User: What surface of the target does the binder cover? The target is a NifU C-terminal domain-containing protein of the NIF FeS cluster assembly system, from Candidatus Azambacteria, and the binder is a nanobody.

Target: MTKDSKAKIRKVLNAIRPALALHAGDVELVDFEKKSGVVTLRLKGGCMACPFSPMTGKEIEKILKREAAEVKKVKIIN

Starting nanobody: DVQLVESGGGSVQAGGSLRLSCAASGRTANIAVHAWFRQAPGKEREFVVAIILALGSPSYADSVKGRFTISVDNAKDTVYLQMNSLKPEDTAVYYCAAVRTDEDTGELTPYWGLGTQVTVSS

Backbone model:
Amino acid sequence: MTKDSKAKIRKVLNAIRPALALHAGDVELVDFEKKSGVVTLRLKGGCMACPFSPMTGKEIEKILKREAAEVKKVKIIN
Amino acid sequence: DVQLVESGGGSVQAGGSLRLSCAASGRTANIAVHAWFRQAPGKEREFVVAIILALGSPSYADSVKGRFTISVDNAKDTVYLQMNSLKPEDTAVYYCAAVRTDEDTGELTPYWGLGTQVTVSS
């Protein structure tokens, strides 16, 4: 179900959040489009200004795809 | 209430190897992330590697990928950084970092060590 997919995505993001705290950053799930498999995320705090964050958008996408097979792409917005 | 102490730094010739240790003490039961950062003279501190313990998926900076390996010994509350194929550009003070999660509030608190010097001669 779509509800289960969002719950799984949030669980993975919660596991990632501590790594973002090293740069006073955070991440928020904005949307998941089940038909396309696109997850939309907002990066907050230090992550917006630091290109060397350990959890770049590409790394977050790799982790999400591995942990939630329904995820096909991650889109980062401000 | 978490203290991190780095050791294992020193001088080595280019191409050599070093193994850094980070001993954690205090309230270590709820550490969610271990990481290493480094700072070269006159430069800003830069990310080296982090591991999210719940996922077991380390993330490395591109400049060290394939040469550095993070590992965790839970029994000793100690984190290691194996550094192989060292280059003069790796010369820096290396800092251990950890993030603790409060079980009741979910609050995330970062902790930093004092650093250990690594010098790589050409």

Advisor: It covers a largely nonpolar helical stretch of the target, including A15, I16, P18, A19, A21 and L22. Nearby lie a target loop carrying P54 and M55, and a more charged helix with E59, K62, I63, R66 and E67. Numbering runs sequentially along each chain, without an antibody scheme. All structures and changes in binding described here are computed, not measured. Each step edits the best design so far, called the incumbent.

User: The first step pairs A35L in the binder's CDR1 with T101I in CDR3. A35 grazes target L22, and T101 has no lasting contact. What happens?

Advisor: The pair is predicted to be neutral, so the starting design remains the incumbent. L35 settles against L22, but I101 finds no partner and binder I52 loses target A19. The gain and loss may offset each other.

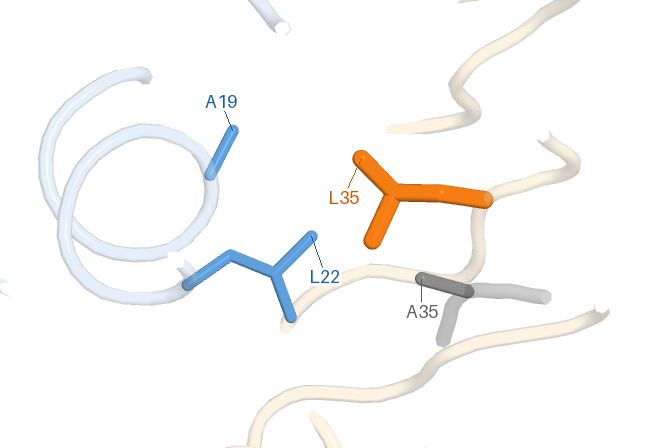
A35L beside target A19 and L22, with the old side chain gray, the new one orange and target residues blue. Only one of the repeated predictions is pictured each time, with dashes for its possible hydrogen bonds; the text follows the consensus of the predictions, so the two can differ.

User: What about L108I? That CDR3 leucine rests on target P18 and A21.

Advisor: Predicted binding is about the same, and the edit is dropped. Isoleucine keeps P18 and gives up A21, while binder T101 picks up P18. The A21 contact seems dispensable.

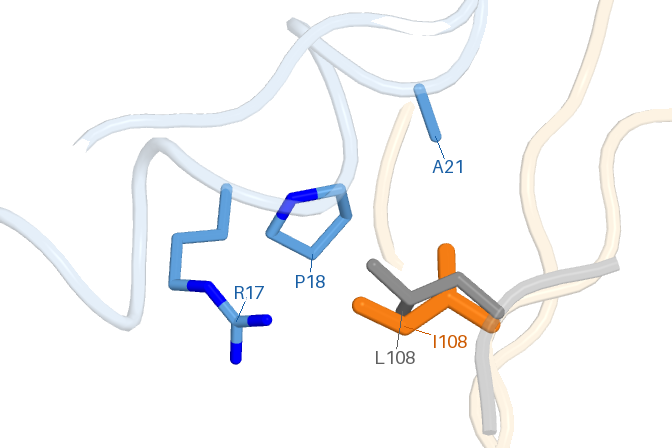
L108I with target R17, P18 and A21.

User: In CDR2, binder S59 only brushes target E59. How does S59I fare?

Advisor: It is expected to leave affinity essentially unchanged, so serine stays. The isoleucine reaches target I63, a reasonable nonpolar match that brings no evident benefit.

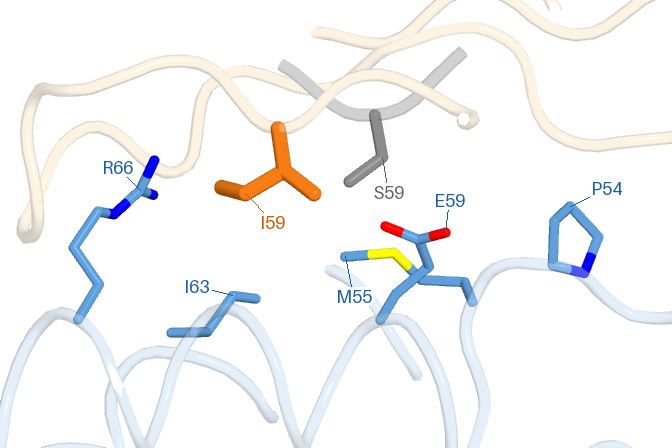
S59I with target P54, M55, E59, I63 and R66.

User: A97 in CDR3 lies against target L22. What does A97L do?

Advisor: It is predicted to diminish binding sharply and is discarded. No reliable pose emerges, so the new contacts are unknown. Possibly the space between nanobody and L22 fits a methyl group but not a leucine.

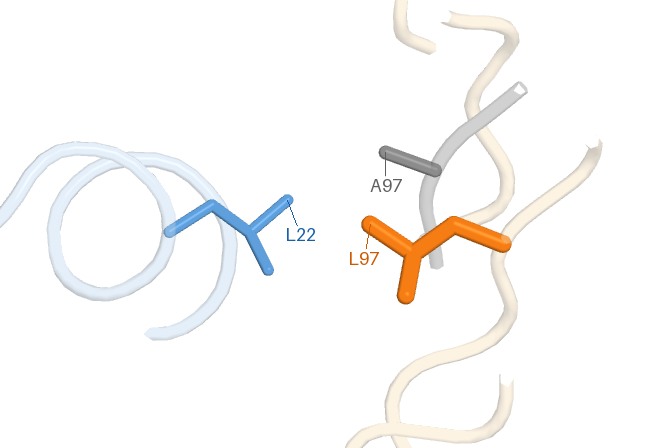
A97L beside target L22.

User: Next come I52L in CDR2 and V99F in CDR3. I52 touches target A15, I16 and A19, and V99 touches P18 and L22.

Advisor: This variant is a far poorer predicted binder, and neither edit is kept. Its placement on the target is uncertain. Both edits reshape side chains already fitted against the nonpolar stretch, and this step cannot separate their effects.

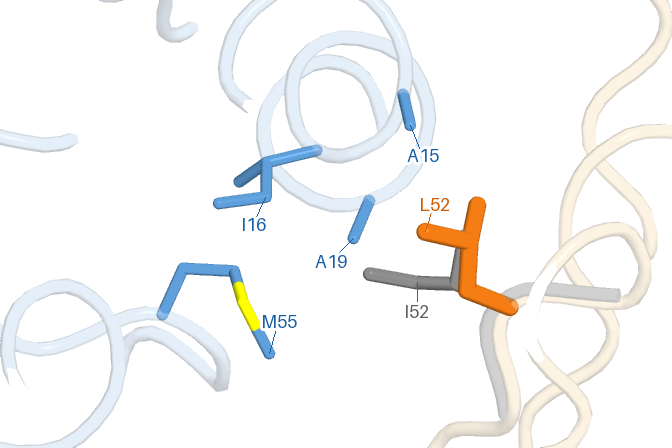
I52L with target A15, I16, A19 and M55, the variant laid onto the earlier design's pose.

User: And S59Y with T101V? The serine has only its slight contact with target E59, and the threonine has no steady one.

Advisor: The predicted effect is negligible, and the incumbent stands. Y59 lies against target I63 and R66 and hydrogen-bonds to E67, while V101 stays unengaged. The contacts do not explain why nothing improves.

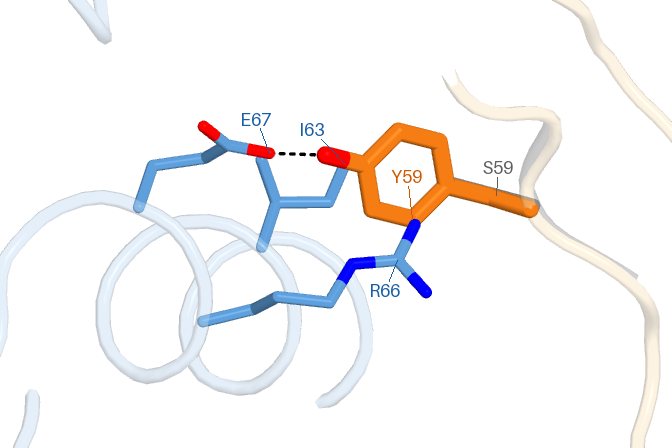
S59Y with target I63, R66 and E67, the old binder laid onto the new pose.

User: What if that same serine, at the edge of target E59, takes the edit S59M?

Advisor: Methionine is also predicted to be neutral and is not adopted. Its flexible chain meets target M55 and I63, but extra nonpolar contact from this position apparently counts for little.

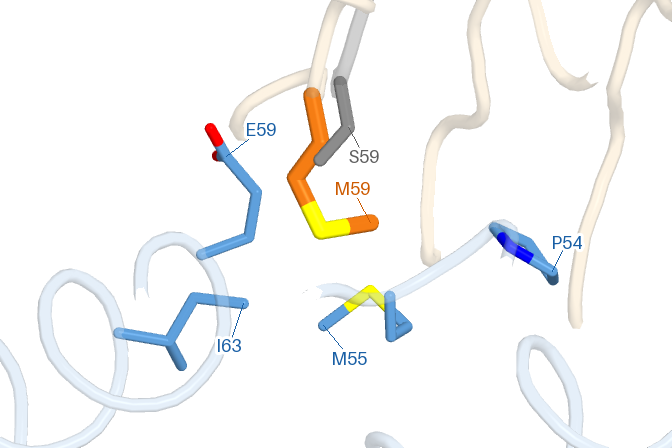
S59M with target P54, M55, E59 and I63.

User: A29 in CDR1 makes no regular contact with the target. Does A29S matter?

Advisor: No appreciable change in affinity is expected, and alanine stays. Serine is likewise out of contact, so its hydroxyl presumably faces solvent.

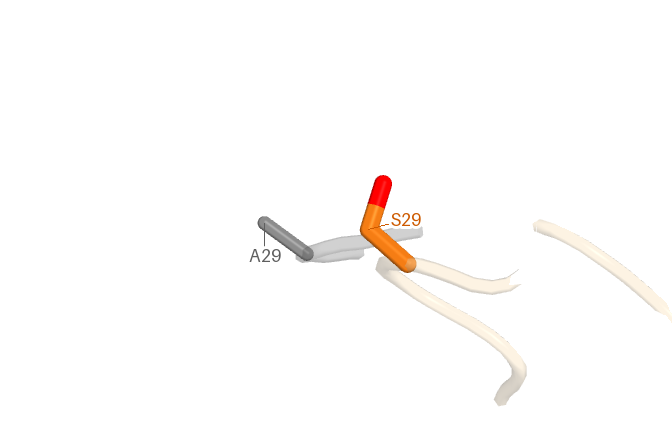
A29S, with no target residue close enough to draw.

User: How about I52L with A98I? I52 sits on target A15, I16 and A19, while A98 in CDR3 skims L22.

Advisor: Together they are predicted to be neutral and are not carried forward. L52 keeps I16 and A19 but releases A15, which binder A54 now covers. I98 still only skims L22, and binder P110 gains target A21. Leucine seems tolerable at 52, which casts suspicion on V99F in the earlier pairing.

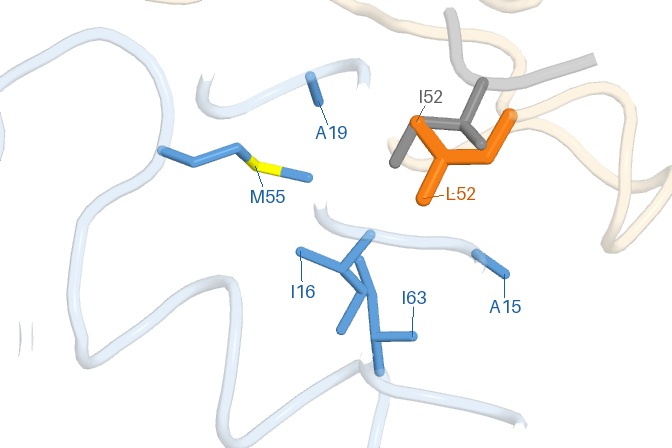
I52L with target A15, I16, A19, M55 and I63.

User: Back to binder L108, on target P18 and A21. What comes of L108M?

Advisor: It is neither a better nor a poorer predicted binder, so leucine remains. Methionine holds P18 and trades A21 for R17. All three side chains tried here reach P18, which may be what matters.

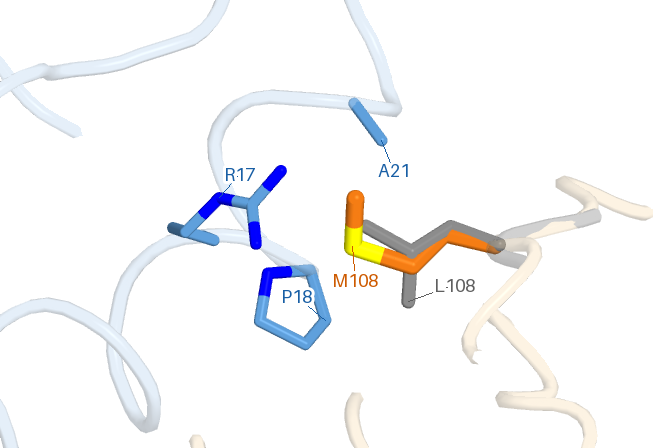
L108M with target R17, P18 and A21.

User: Now P58H in CDR2 comes with V99F. P58 has no stable target contact, and V99 lies on P18 and L22.

Advisor: The predicted effect is strongly negative, and both edits are dropped. The complex cannot be placed with confidence. Two very poor variants now share V99F, suggesting that an aromatic ring crowds P18 and L22, although it is never tested alone.

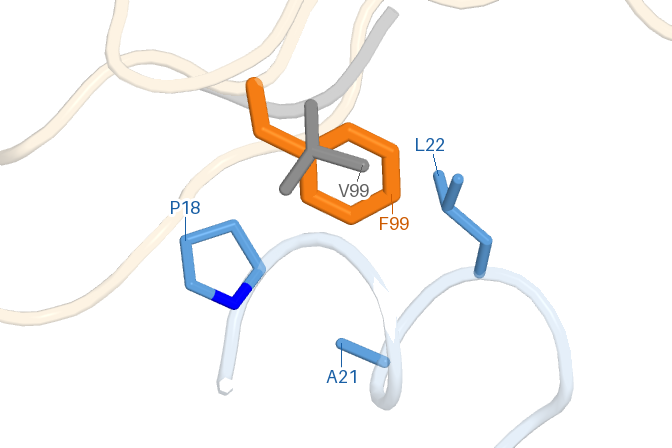
V99F with target P18, A21 and L22.

User: A50 in CDR2 has no consistent contact either. What does A50I do?

Advisor: It is predicted to boost binding, and this variant becomes the incumbent. I50 touches target A19 and M55, spanning the nonpolar helix and the loop. It probably fills a hydrophobic gap that alanine is too short to reach across.

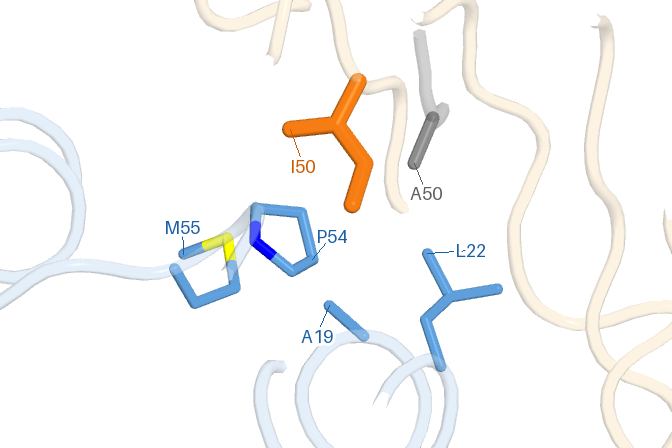
A50I with target A19, L22, P54 and M55.

User: With I50 in place, binder S59 lightly touches target E59, K62, I63 and R66. How does S59Y do alone?

Advisor: Expected affinity hardly moves, so the edit is left behind. Tyrosine leans on I63 and R66 and hydrogen-bonds to R66 and E67, and binder P110 gains target A21. However, a salt bridge between binder D62 and target K58 disappears, perhaps cancelling those gains.

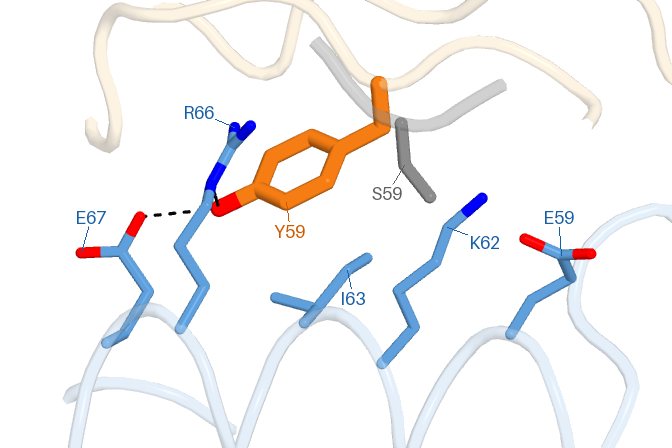
S59Y with target E59, K62, I63, R66 and E67.

User: V33 in CDR1 covers target P18 and A19. What about V33F?

Advisor: That is expected to reduce affinity, so valine is retained. The ring keeps both contacts and adds L22, which binder A97 also gains, but binder I52 loses A19. The extra bulk may push a well-fitted neighbor off the helix.

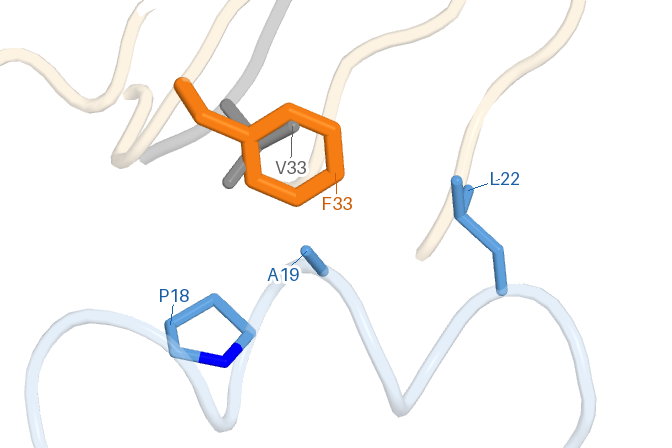
V33F with target P18, A19 and L22.

User: Binder L55 in CDR2 contacts target A15 and E67. How does L55H turn out?

Advisor: It is predicted to be deleterious and is set aside. Histidine leaves those partners to touch I63 and hydrogen-bond to R66. Binder D62 also loses its salt bridge to target K58, and binder P110 loses L22. A polar ring seems a poor replacement for leucine's nonpolar cover of A15.

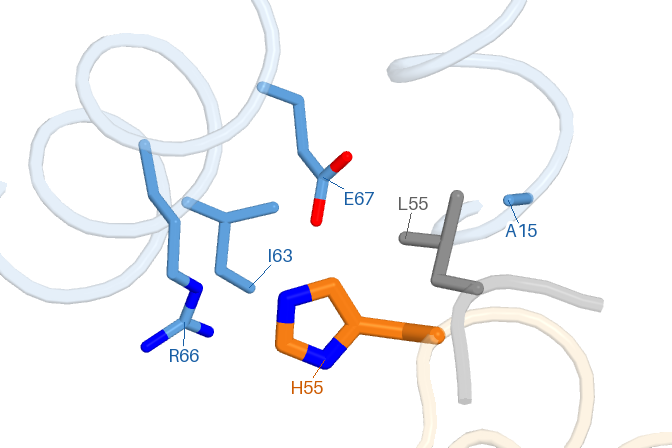
L55H with target A15, I63, R66 and E67.

User: Two CDR3 edits follow, T101Q and P110I. T101 lacks a steady partner, and P110 rests on target L22.

Advisor: The result is a better predicted binder and takes over as incumbent with both edits. I110 contacts A21 and L22, while Q101 just grazes P18. Elsewhere, binder I50 gains L22 and binder S59 gains E59, though binder W112 loses L22 and the D62 salt bridge goes. Fuller nonpolar cover from I110 is a plausible cause, but neither edit is tested separately.

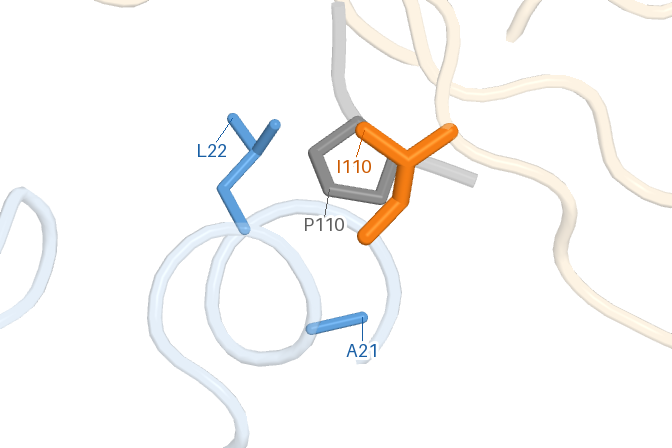
P110I with target A21 and L22.

User: What happens with V99P, at the binder valine that meets target P18 and L22?

Advisor: A large loss of binding is predicted, so the incumbent holds. Proline keeps both contacts, yet binder A32 loses P18 and binder I50 loses L22. Proline restricts the backbone and lacks an amide hydrogen, so it may distort CDR3 and shift the whole fit.

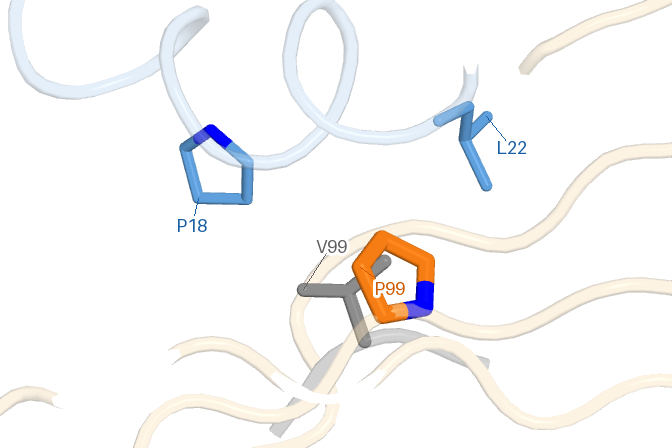
V99P with target P18 and L22.

User: And A35P with S59T? Binder A35 is just within reach of target L22, and S59 now touches and hydrogen-bonds to target E59.

Advisor: The predicted effect is negative, and neither is kept. P35 meets L22, while T59 touches M55 and E59 without the hydrogen bond. Binder F37 and I50 lose L22, and I110 loses A21. Proline may disturb its strand, or the missing bond may matter; the pairing leaves this open.

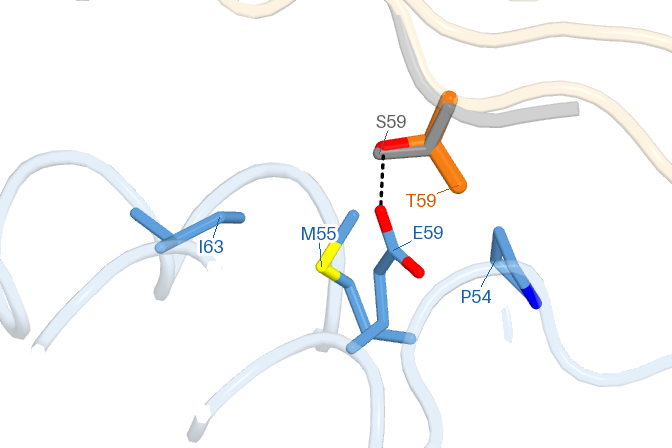
S59T with target P54, M55, E59 and I63.

User: S57 in CDR2 hydrogen-bonds to target R66. What does S57Y do?

Advisor: It is expected to enhance affinity and gives the new incumbent. Tyrosine lies against R66 and E67 and hydrogen-bonds to E67, although binder I50 loses L22 and I110 loses A21. The ring probably covers the nonpolar stems of those charged side chains while its hydroxyl satisfies the carboxylate.

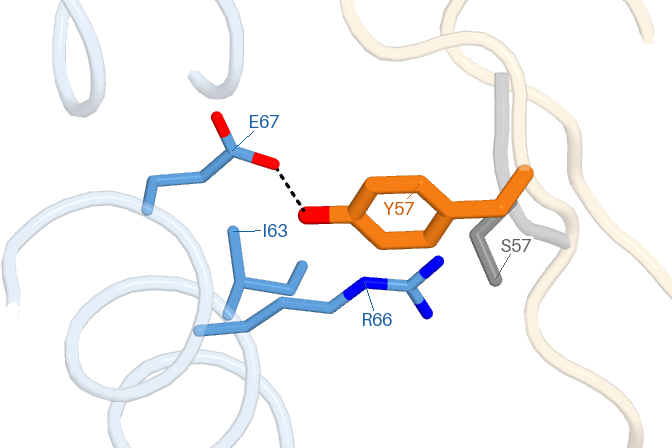
S57Y with target I63, R66 and E67.

User: Which design comes out best overall?

Advisor: The one carrying A50I, S57Y, T101Q and P110I. It is a far better predicted binder than the start, with moderate confidence in its modelled interface.

Final nanobody: DVQLVESGGGSVQAGGSLRLSCAASGRTANIAVHAWFRQAPGKEREFVVIIILALGYPSYADSVKGRFTISVDNAKDTVYLQMNSLKPEDTAVYYCAAVRQDEDTGELTIYWGLGTQVTVSS

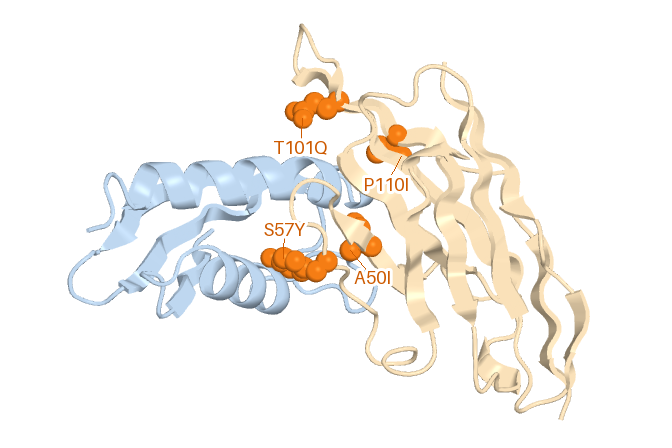
The final complex, with the target pale blue, the binder pale orange and side chains that differ from the start as orange spheres.

User: So what does this target want from a binder?

Advisor: The predictions favor closely fitted nonpolar side chains over target A15, I16, P18, A19 and L22. Binder A32, V33, I52, L55, V99, L108 and I110 provide that cover. Framework F37 and F47 meet target P54, and I50 links it to A19. At the charged helix, the predictions favor tyrosine at binder 57, against target R66 and E67. Serine suffices at binder 59, where larger residues add contacts without predicted benefit, and 108 accepts several aliphatic shapes.

They disfavor extra bulk at binder 33, 97 and probably 99, proline at 99, and histidine at 55. Filling an apparent gap is predicted to help, whereas enlarging a residue that already fits the nonpolar helix tends to do nothing or harm.